A nanobody against a bacterial anti-sigma factor antagonist

The surface this nanobody covers is formed mainly by helices of its target, an anti-sigma factor antagonist from Pseudomonadota. Leucine, isoleucine and phenylalanine side chains lie there among small serines and a glycine, together with charged residues of both signs.

Target sequence: MSIIATTKNGVFIAMPDGRLDTNTSPEAEQLIMAAIENGENKIVIDFSKTDYISSSGLRVILKTAKVLKPKNGKAALCNTNKQIHEVLEISGFLGVLKSFDSLDEAMTFVNS

Starting nanobody: EVQLVESGGGLVQAGGSLRLSCVASGISRDLEAFAWYRQPPGNERDWVATILDDDTMYADSVKGRFTVSRDNAKNTLYLQMNSLEPEDTATYYCWDILRMIWGQGTLVTVSS

Predicted complex (target, then binder):
Amino acid sequence: MSIIATTKNGVFIAMPDGRLDTNTSPEAEQLIMAAIENGENKIVIDFSKTDYISSSGLRVILKTAKVLKPKNGKAALCNTNKQIHEVLEISGFLGVLKSFDSLDEAMTFVNS
Amino acid sequence: EVQLVESGGGLVQAGGSLRLSCVASGISRDLEAFAWYRQPPGNERDWVATILDDDTMYADSVKGRFTVSRDNAKNTLYLQMNSLEPEDTATYYCWDILRMIWGQGTLVTVSS
């Protein structure tokens, strides 16, 4: 399983494909952290192709928010399936990062 | 089968402290992703704190007063509550984030 990354309109977009779990989270973390180290401060994690998240995946999201905060960066999530969205909502993650129904909305948010 | 049992609630005067426990039975692995919620009388459940392995998040209303921790050897999560206020009166619930399982709750009453 891989993660696809692209930059569009000044936003670094990471799209996990399939699972964001113990096996795939290290690659996702390294990709996002390297982007931030290289100066990206507007990050979207696009879950449109993601059907499962583990605690390792949740830690990647949390680390992204924590690393961006002192840099005045913004991160957003988008396109979560129902189960993933409920996990994020009930766990308090939506108090740290916003989640949107579409990539365009998430990109607008981080560029605002 | 995973079950969560909270304990440690009771009556305490404002300014006091309590430590709640959440014992997770049926788990043979380390605790990963859990949250504490509270439900004040007549209100909805409110998020209090989240723990992902060693990472923690807190609602603004409890920051600096409440601390979450874990003891994996005992399959137990803790919520240390200091400087309690009457507004902290609620039934406190432990929530397994990924399995979407609630505990039965433990009542905390803070009197003035």

Residues are numbered sequentially along each chain, without an antibody numbering scheme. All structures and outcomes here are computer predictions of binding, and none is a measurement.

In the starting model, the nanobody's CDR2 loop lies against target Leu58, Arg59, Leu62, Lys66 and Phe93. CDR1 reaches target Ser55, while CDR3 and the framework meet target Ser54, Ser55 and the stretch from Ile90 to Gly92. Every swap is made in the nanobody, and each mutant is built from and compared with the reference, the best design up to that point.

The first mutant combines Asp53Gly and Met57Phe in CDR2, and it ranks worse. In the reference, Asp53 forms a salt bridge with target Arg59, and Met57 rests against target Leu62 and Phe93. The mutant cannot be placed reliably on the target. Losing a charge pair or replacing a flexible chain with a rigid ring could each be responsible.

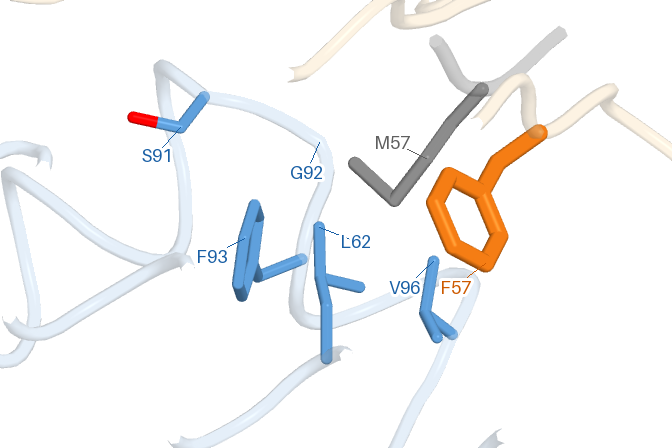
Met57Phe near target Leu62, Gly92 and Phe93, with the old side chain gray, the new one orange and target residues blue. The close-ups each come from a single predicted structure, whose polar contacts are dashed; the description keeps to bonds found in a majority of the models.

Thr50Phe, also in CDR2, is predicted to be damaging. Thr50 makes a hydrogen bond to the backbone of target Ser91, and the mutant has no dependable bound structure. Phenylalanine lacks the hydroxyl for that bond and may be too large for the space.

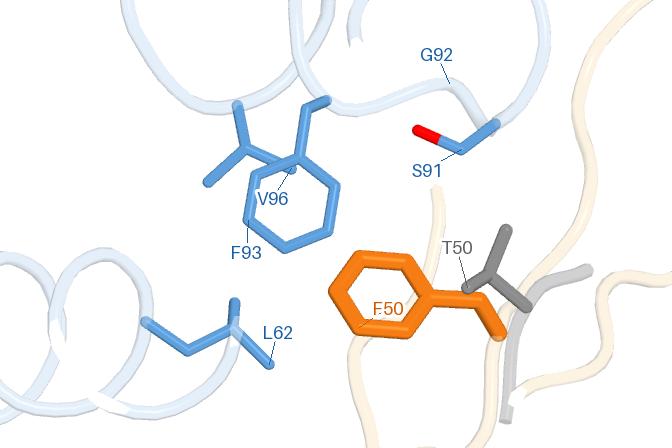
Thr50Phe beside target Ser91, Gly92 and Phe93.

With Leu52Phe the design ranks worse. This CDR2 leucine nestles against target Leu58 and Phe93, and after the swap the binding mode becomes uncertain. Both side chains are hydrophobic, so size or shape is the likely difficulty.

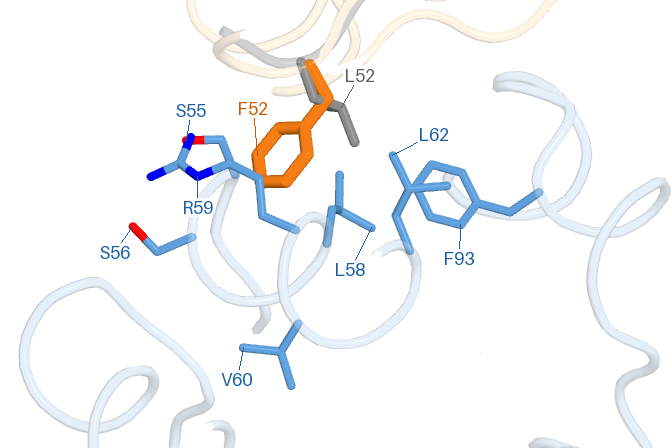
Leu52Phe, overlaid on the reference pose, near target Leu58, Arg59 and Phe93.

Asp53Tyr is predicted to be tolerated, with little change in rank. The salt bridge to target Arg59 goes, but the tyrosine lies along that arginine and hydrogen bonds to target Ser55 and Ser56. Nanobody Leu52 also gains contact with target Ser55. The new interactions seem to compensate for the charge pair.

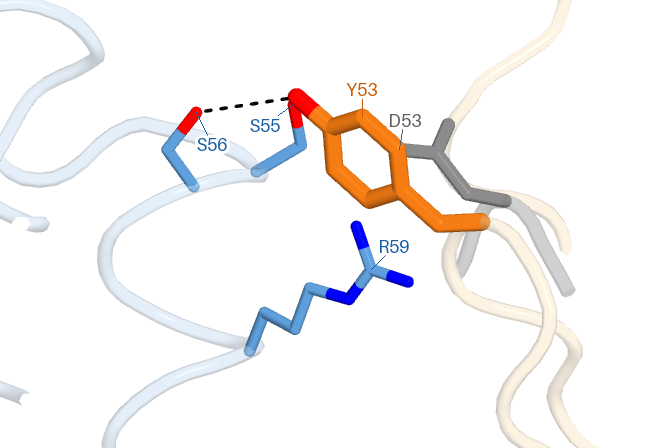
Asp53Tyr with target Ser55, Ser56 and Arg59.

In CDR3, Leu98His leaves the ranking about where it was. Leucine sits against target Ser54 and Ser55, whereas histidine only grazes target Tyr52 and Ser54. Framework Tyr37 gains a hydrogen bond to the backbone of target Glu89. The leucine's contacts appear to be worth little, or to be easily replaced.

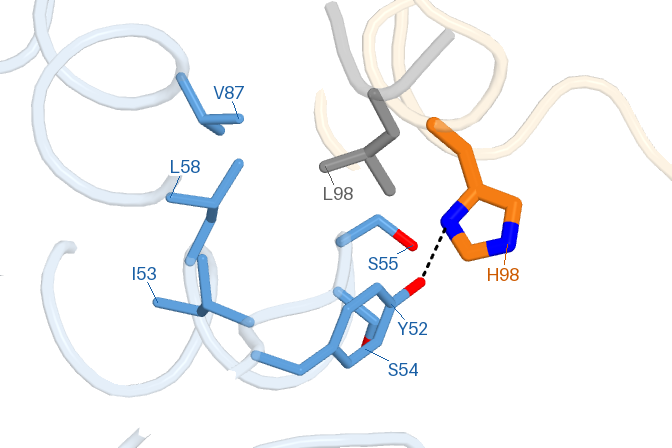
Leu98His near target Tyr52, Ser54 and Ser55.

The CDR2 swap Asp55Arg ranks worse. Asp55 leans on target Leu62 and pairs with target Lys66, and the mutant yields no trustworthy complex. Reversing the charge puts a cation near target Lys66 and Arg59, which probably turns attraction into repulsion.

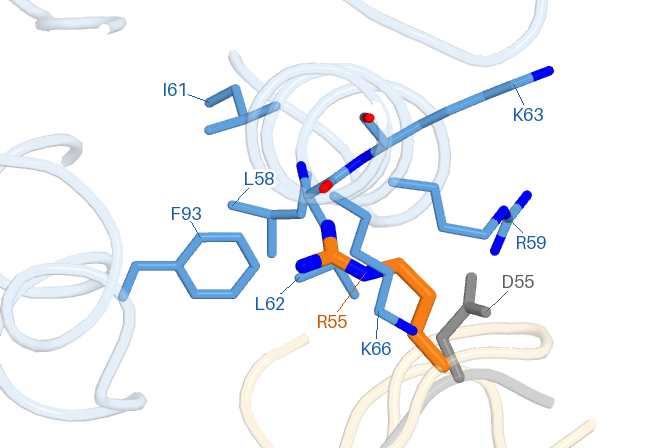
Asp55Arg, overlaid on the reference pose, among target Arg59, Leu62 and Lys66.

Together, Ile97Val and Met100Arg in CDR3 make no appreciable difference to the rank. Valine keeps the isoleucine's contact with target Ser91. Where methionine only brushes target Glu86, arginine forms a salt bridge with it and a hydrogen bond to the backbone of target Gln83. Meanwhile, CDR1 Glu32 loses its hydrogen bond to target Ser55. A new charge pair need not bring a net gain.

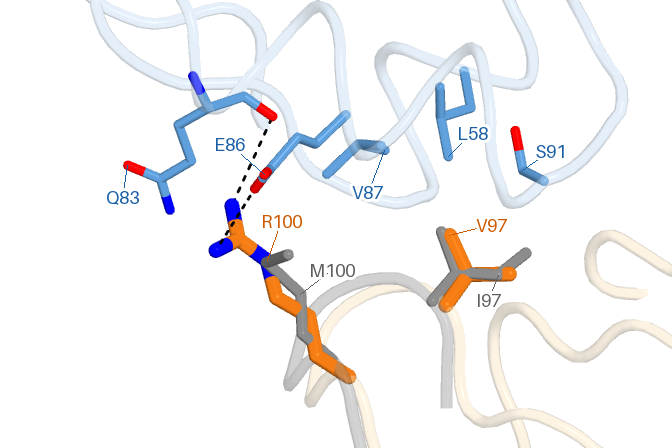
Ile97Val and Met100Arg with target Gln83, Glu86 and Ser91.

Leu98Arg is predicted to be neutral. The arginine leaves target Ser54 and Ser55 and finds no lasting partner, and Glu32 again loses its hydrogen bond. Gains elsewhere may offset this: Tyr37 bonds to the backbone of target Glu89, framework Trp47 reaches target Val96, and the backbone of CDR2 Thr56 bonds to target Lys66.

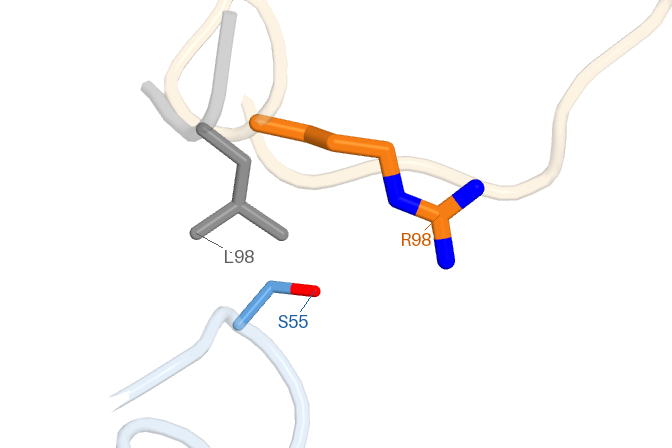
Leu98Arg near target Ser55, with the old nanobody overlaid on the new pose.

A mutant carrying Thr50Asp ranks worse, and its position on the target is unresolved. Aspartate is small and polar, but it cannot normally donate a hydrogen bond as the threonine hydroxyl can to the backbone of target Ser91. Burying its charge near target Phe93 may also be costly.

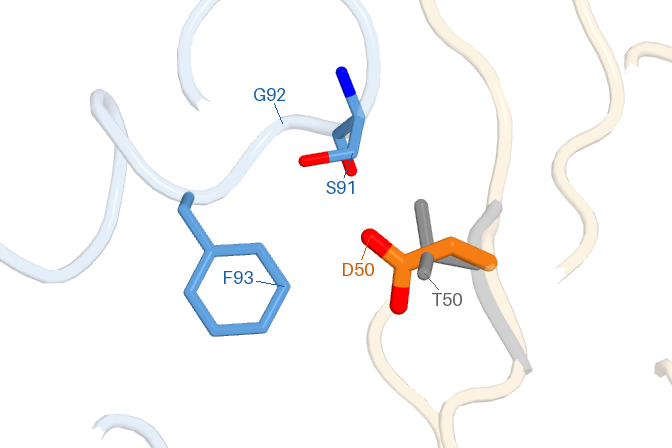
Thr50Asp, overlaid on the reference pose, beside target Ser91, Gly92 and Phe93.

Pairing Glu32Asp with Leu98Lys gives much the same rank as the reference. The shorter acid trades a hydrogen bond with target Ser55 for a salt bridge with target Arg59, while the lysine retains only a glancing contact with Ser55. Tyr37, Trp47 and Leu52 pick up contacts with target Glu89, Val96 and Leu62, respectively. The changes seem to balance.

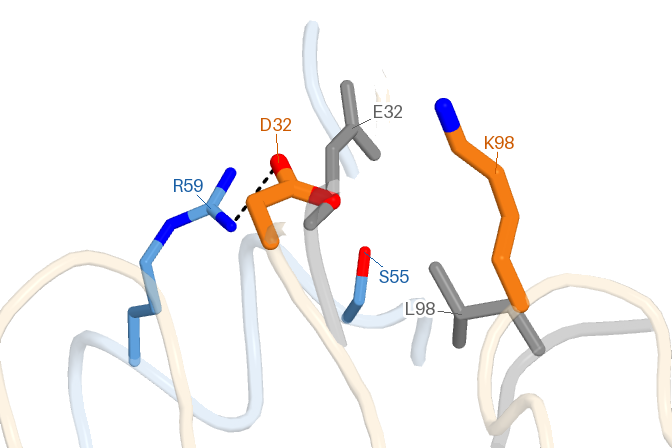
Glu32Asp and Leu98Lys with target Ser55 and Arg59, the old nanobody overlaid on the new pose.

Thr50Ser with Asp55Lys is predicted to be damaging, and no reliable bound arrangement emerges. Serine retains a hydroxyl that could reach the backbone of target Ser91, but lysine removes the acidic partner of target Lys66. The result with Asp55Arg makes charge reversal the likelier cause, although the serine is not tested alone.

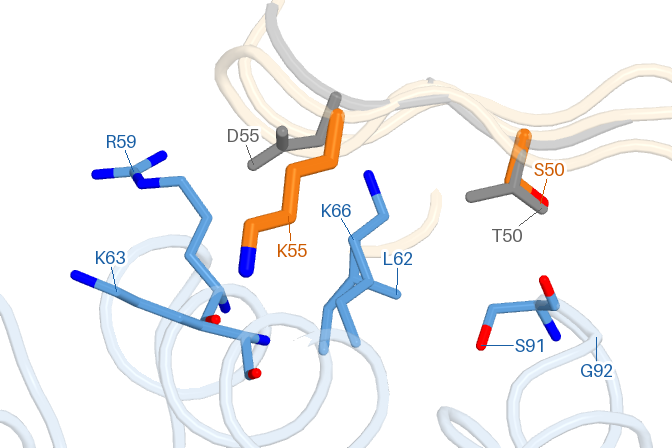
Thr50Ser and Asp55Lys, overlaid on the reference pose, near target Arg59, Lys66 and Ser91.

Asp55Glu ranks level with the reference. Glutamate preserves both the contact with target Leu62 and the salt bridge with target Lys66. Nanobody Leu52 now touches Leu62 as well, and the Thr56 backbone bonds to Lys66. At this position, charge appears to matter more than length.

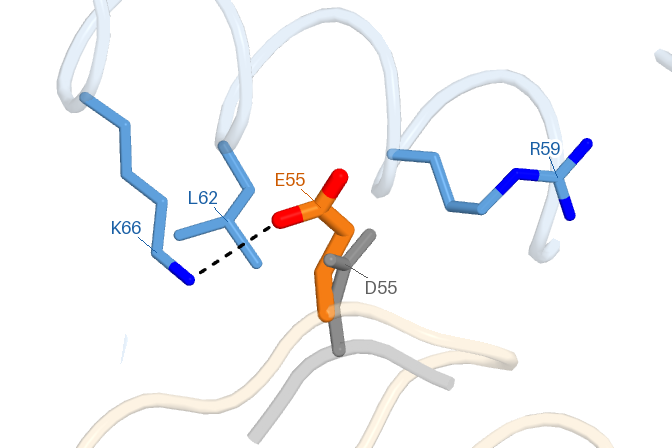
Asp55Glu with target Arg59, Leu62 and Lys66.

The ranking worsens with Leu52Gln, for which the model settles on no convincing complex. Glutamine is close to leucine in size but brings a polar amide to target Leu58 and Phe93. Taken with the phenylalanine result, this suggests that the site selects for both hydrophobicity and shape.

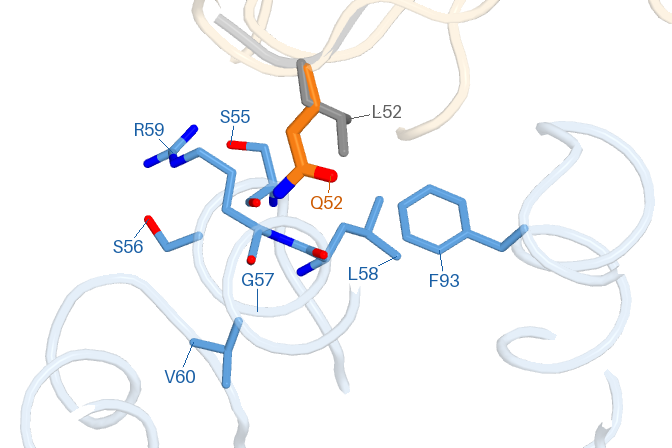
Leu52Gln, overlaid on the reference pose, near target Ser55, Leu58 and Phe93.

The CDR3 pair Leu98Trp and Met100Arg ranks far better and becomes the reference. Tryptophan keeps contact with target Ser54, extends to target Leu58 and Val87, and hydrogen bonds to target Ser55. Arg100 turns the methionine's faint contact with target Glu86 into a salt bridge. Elsewhere, Trp47 reaches target Val96, Met57 meets target Gly92, and the Thr56 backbone bonds to target Lys66, while Asp55 now pairs with target Arg59 instead of Lys66.

An indole can cover nonpolar surface and donate a hydrogen bond at once, which may explain why it does what histidine, arginine and lysine do not. Arg100 brought no net gain alongside Val97, which hints at a large role for the tryptophan, but neither swap is isolated. Both are carried forward.

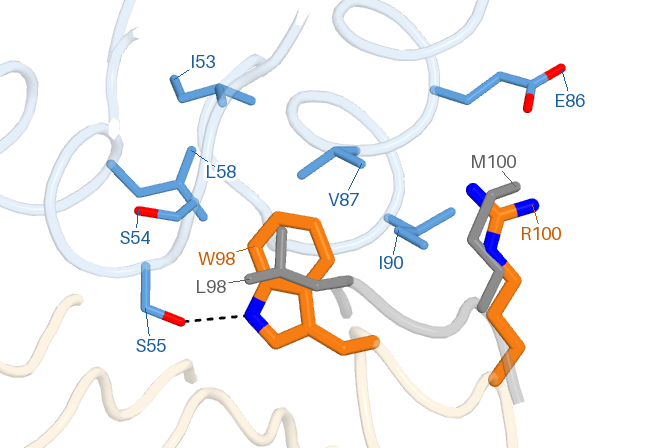
Leu98Trp and Met100Arg with target Ser54, Ser55, Leu58, Glu86 and Val87.

Combining Asp53Ser and Asp55Gly ranks far worse. Both aspartates form salt bridges with target Arg59 in the reference. Serine offers it only a hydrogen bond, and glycine scarcely reaches target Leu62. Nanobody Asp54 takes over the pairing with Arg59, while Glu32 loses its bond to target Ser55. One substitute acid apparently cannot repay these losses, and glycine may also loosen the loop.

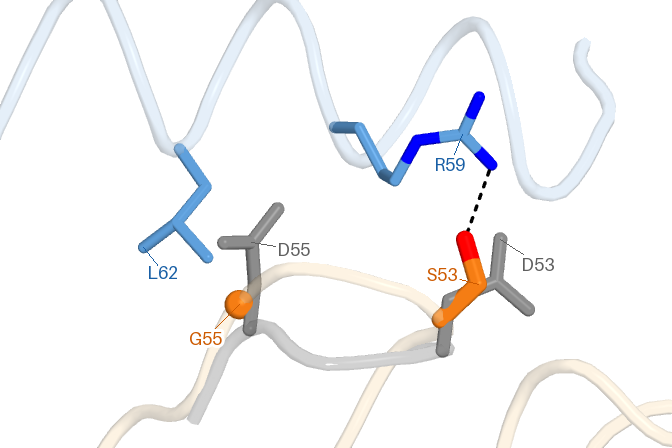
Asp53Ser and Asp55Gly beside target Arg59 and Leu62.

Leu52Phe, now made in the design containing Trp98 and Arg100, ranks far worse. The ring still touches target Leu58 and Arg59, but exchanges Phe93 for Ser55. Although Trp47 gains target Gly95, Met57 parts from target Gly92, and the hydrogen bonds from Thr56 to target Lys66 and from Trp98 to target Ser55 disappear. The larger side chain seems to unseat its neighbors.

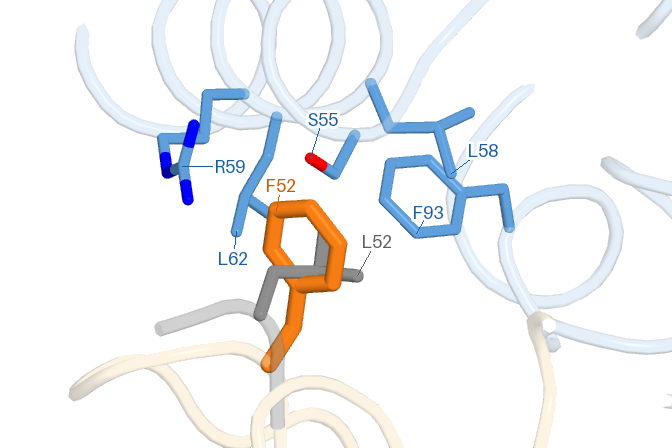
Leu52Phe with target Ser55, Leu58, Arg59 and Phe93.

Thr56Ser in CDR2 is predicted to be advantageous, and this mutant becomes the reference. Either residue hydrogen bonds to target Lys66 through its backbone, so the contacts do not explain the gain. Removing a methyl group may ease the conformation of the loop.

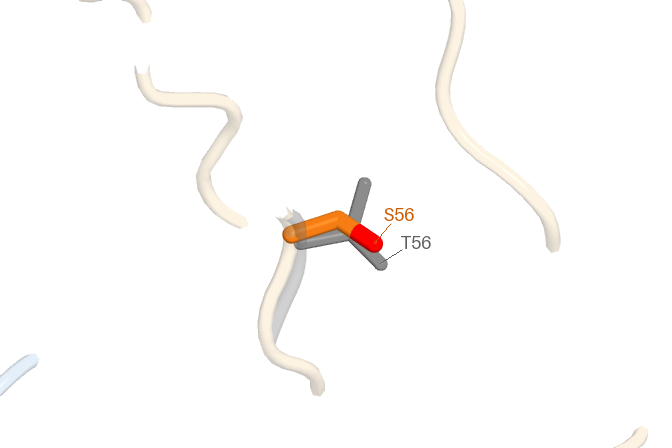
Thr56Ser, with no target residue near enough to be drawn.

In CDR1, Ala33Phe ranks better and is kept in the new reference. Alanine hardly reaches target Ser55, but phenylalanine settles against target Leu58, Ser91 and Phe93, probably filling vacant, largely hydrophobic space. Nanobody Asp55 returns from target Arg59 to Lys66 and Leu62, and Leu52 gains target Ser55. These changes appear to outweigh the contacts lost between Trp95 and target Ile90 and between Trp98 and target Ile53.

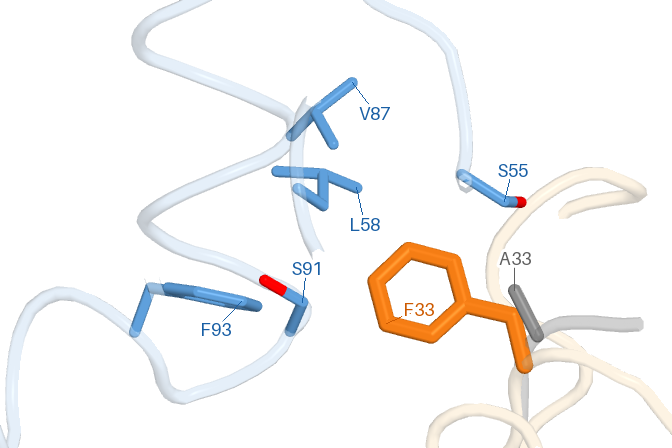
Ala33Phe with target Leu58, Ser91 and Phe93.

Ser56Phe is predicted to be damaging, so serine stays. The backbone hydrogen bond to target Lys66 dwindles to a marginal contact, and Phe33 loses target Phe93. Trp95 and Trp98 gain contact with target Ile90 and Ser55, respectively, without making up the difference. The order of serine, threonine and phenylalanine suggests that smaller side chains suit this position.

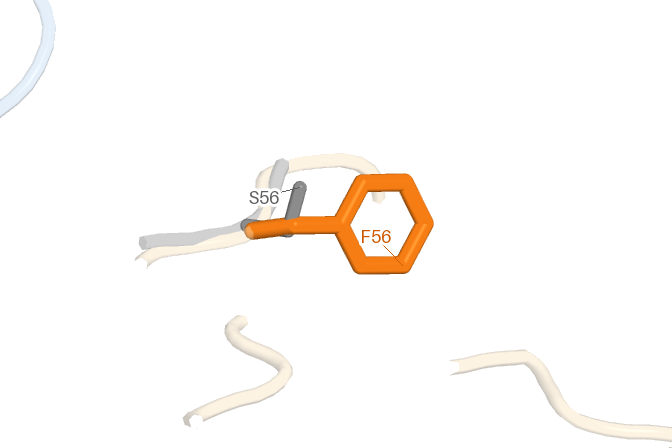
Ser56Phe, with no target residue near enough to be drawn.

The best design overall carries Ala33Phe, Thr56Ser, Leu98Trp and Met100Arg. It ranks far better than the starting nanobody, and its interface is predicted with confidence.

Final nanobody: EVQLVESGGGLVQAGGSLRLSCVASGISRDLEFFAWYRQPPGNERDWVATILDDDSMYADSVKGRFTVSRDNAKNTLYLQMNSLEPEDTATYYCWDIWRRIWGQGTLVTVSS

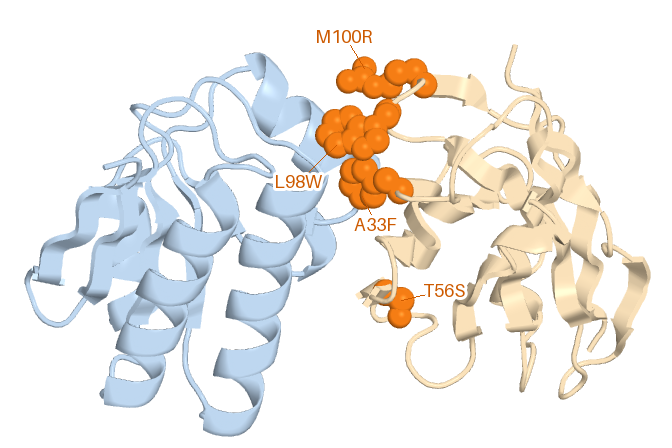
The whole final complex, with the target pale blue, the nanobody pale orange and the swapped side chains as orange spheres.

For this target, the predictions favor closely fitted hydrophobic side chains around its Leu58, Leu62, Val87 and Phe93. In the nanobody, that means phenylalanine at 33, leucine at 52 and tryptophan at 98, the last adopted together with Arg100. Met57 extends this cover to target Gly92 and Val96. Thr50 and Tyr37 hydrogen bond to the target backbone at Ser91 and Ile90, and a small serine at 56 accompanies a backbone bond to target Lys66.

Around that core, the favored charges complement the target's: an acid at 55 for its Lys66, aspartate or tyrosine at 53 for its Arg59, and arginine at 100 for its Glu86. Nanobody Lys63 remains close to target Lys69, a like-charge pair that no mutant tests. The predictions argue against a positive charge at 55, removing the acids at 53 and 55 together, phenylalanine or aspartate at 50, phenylalanine or glutamine at 52, and a bulky ring at 56.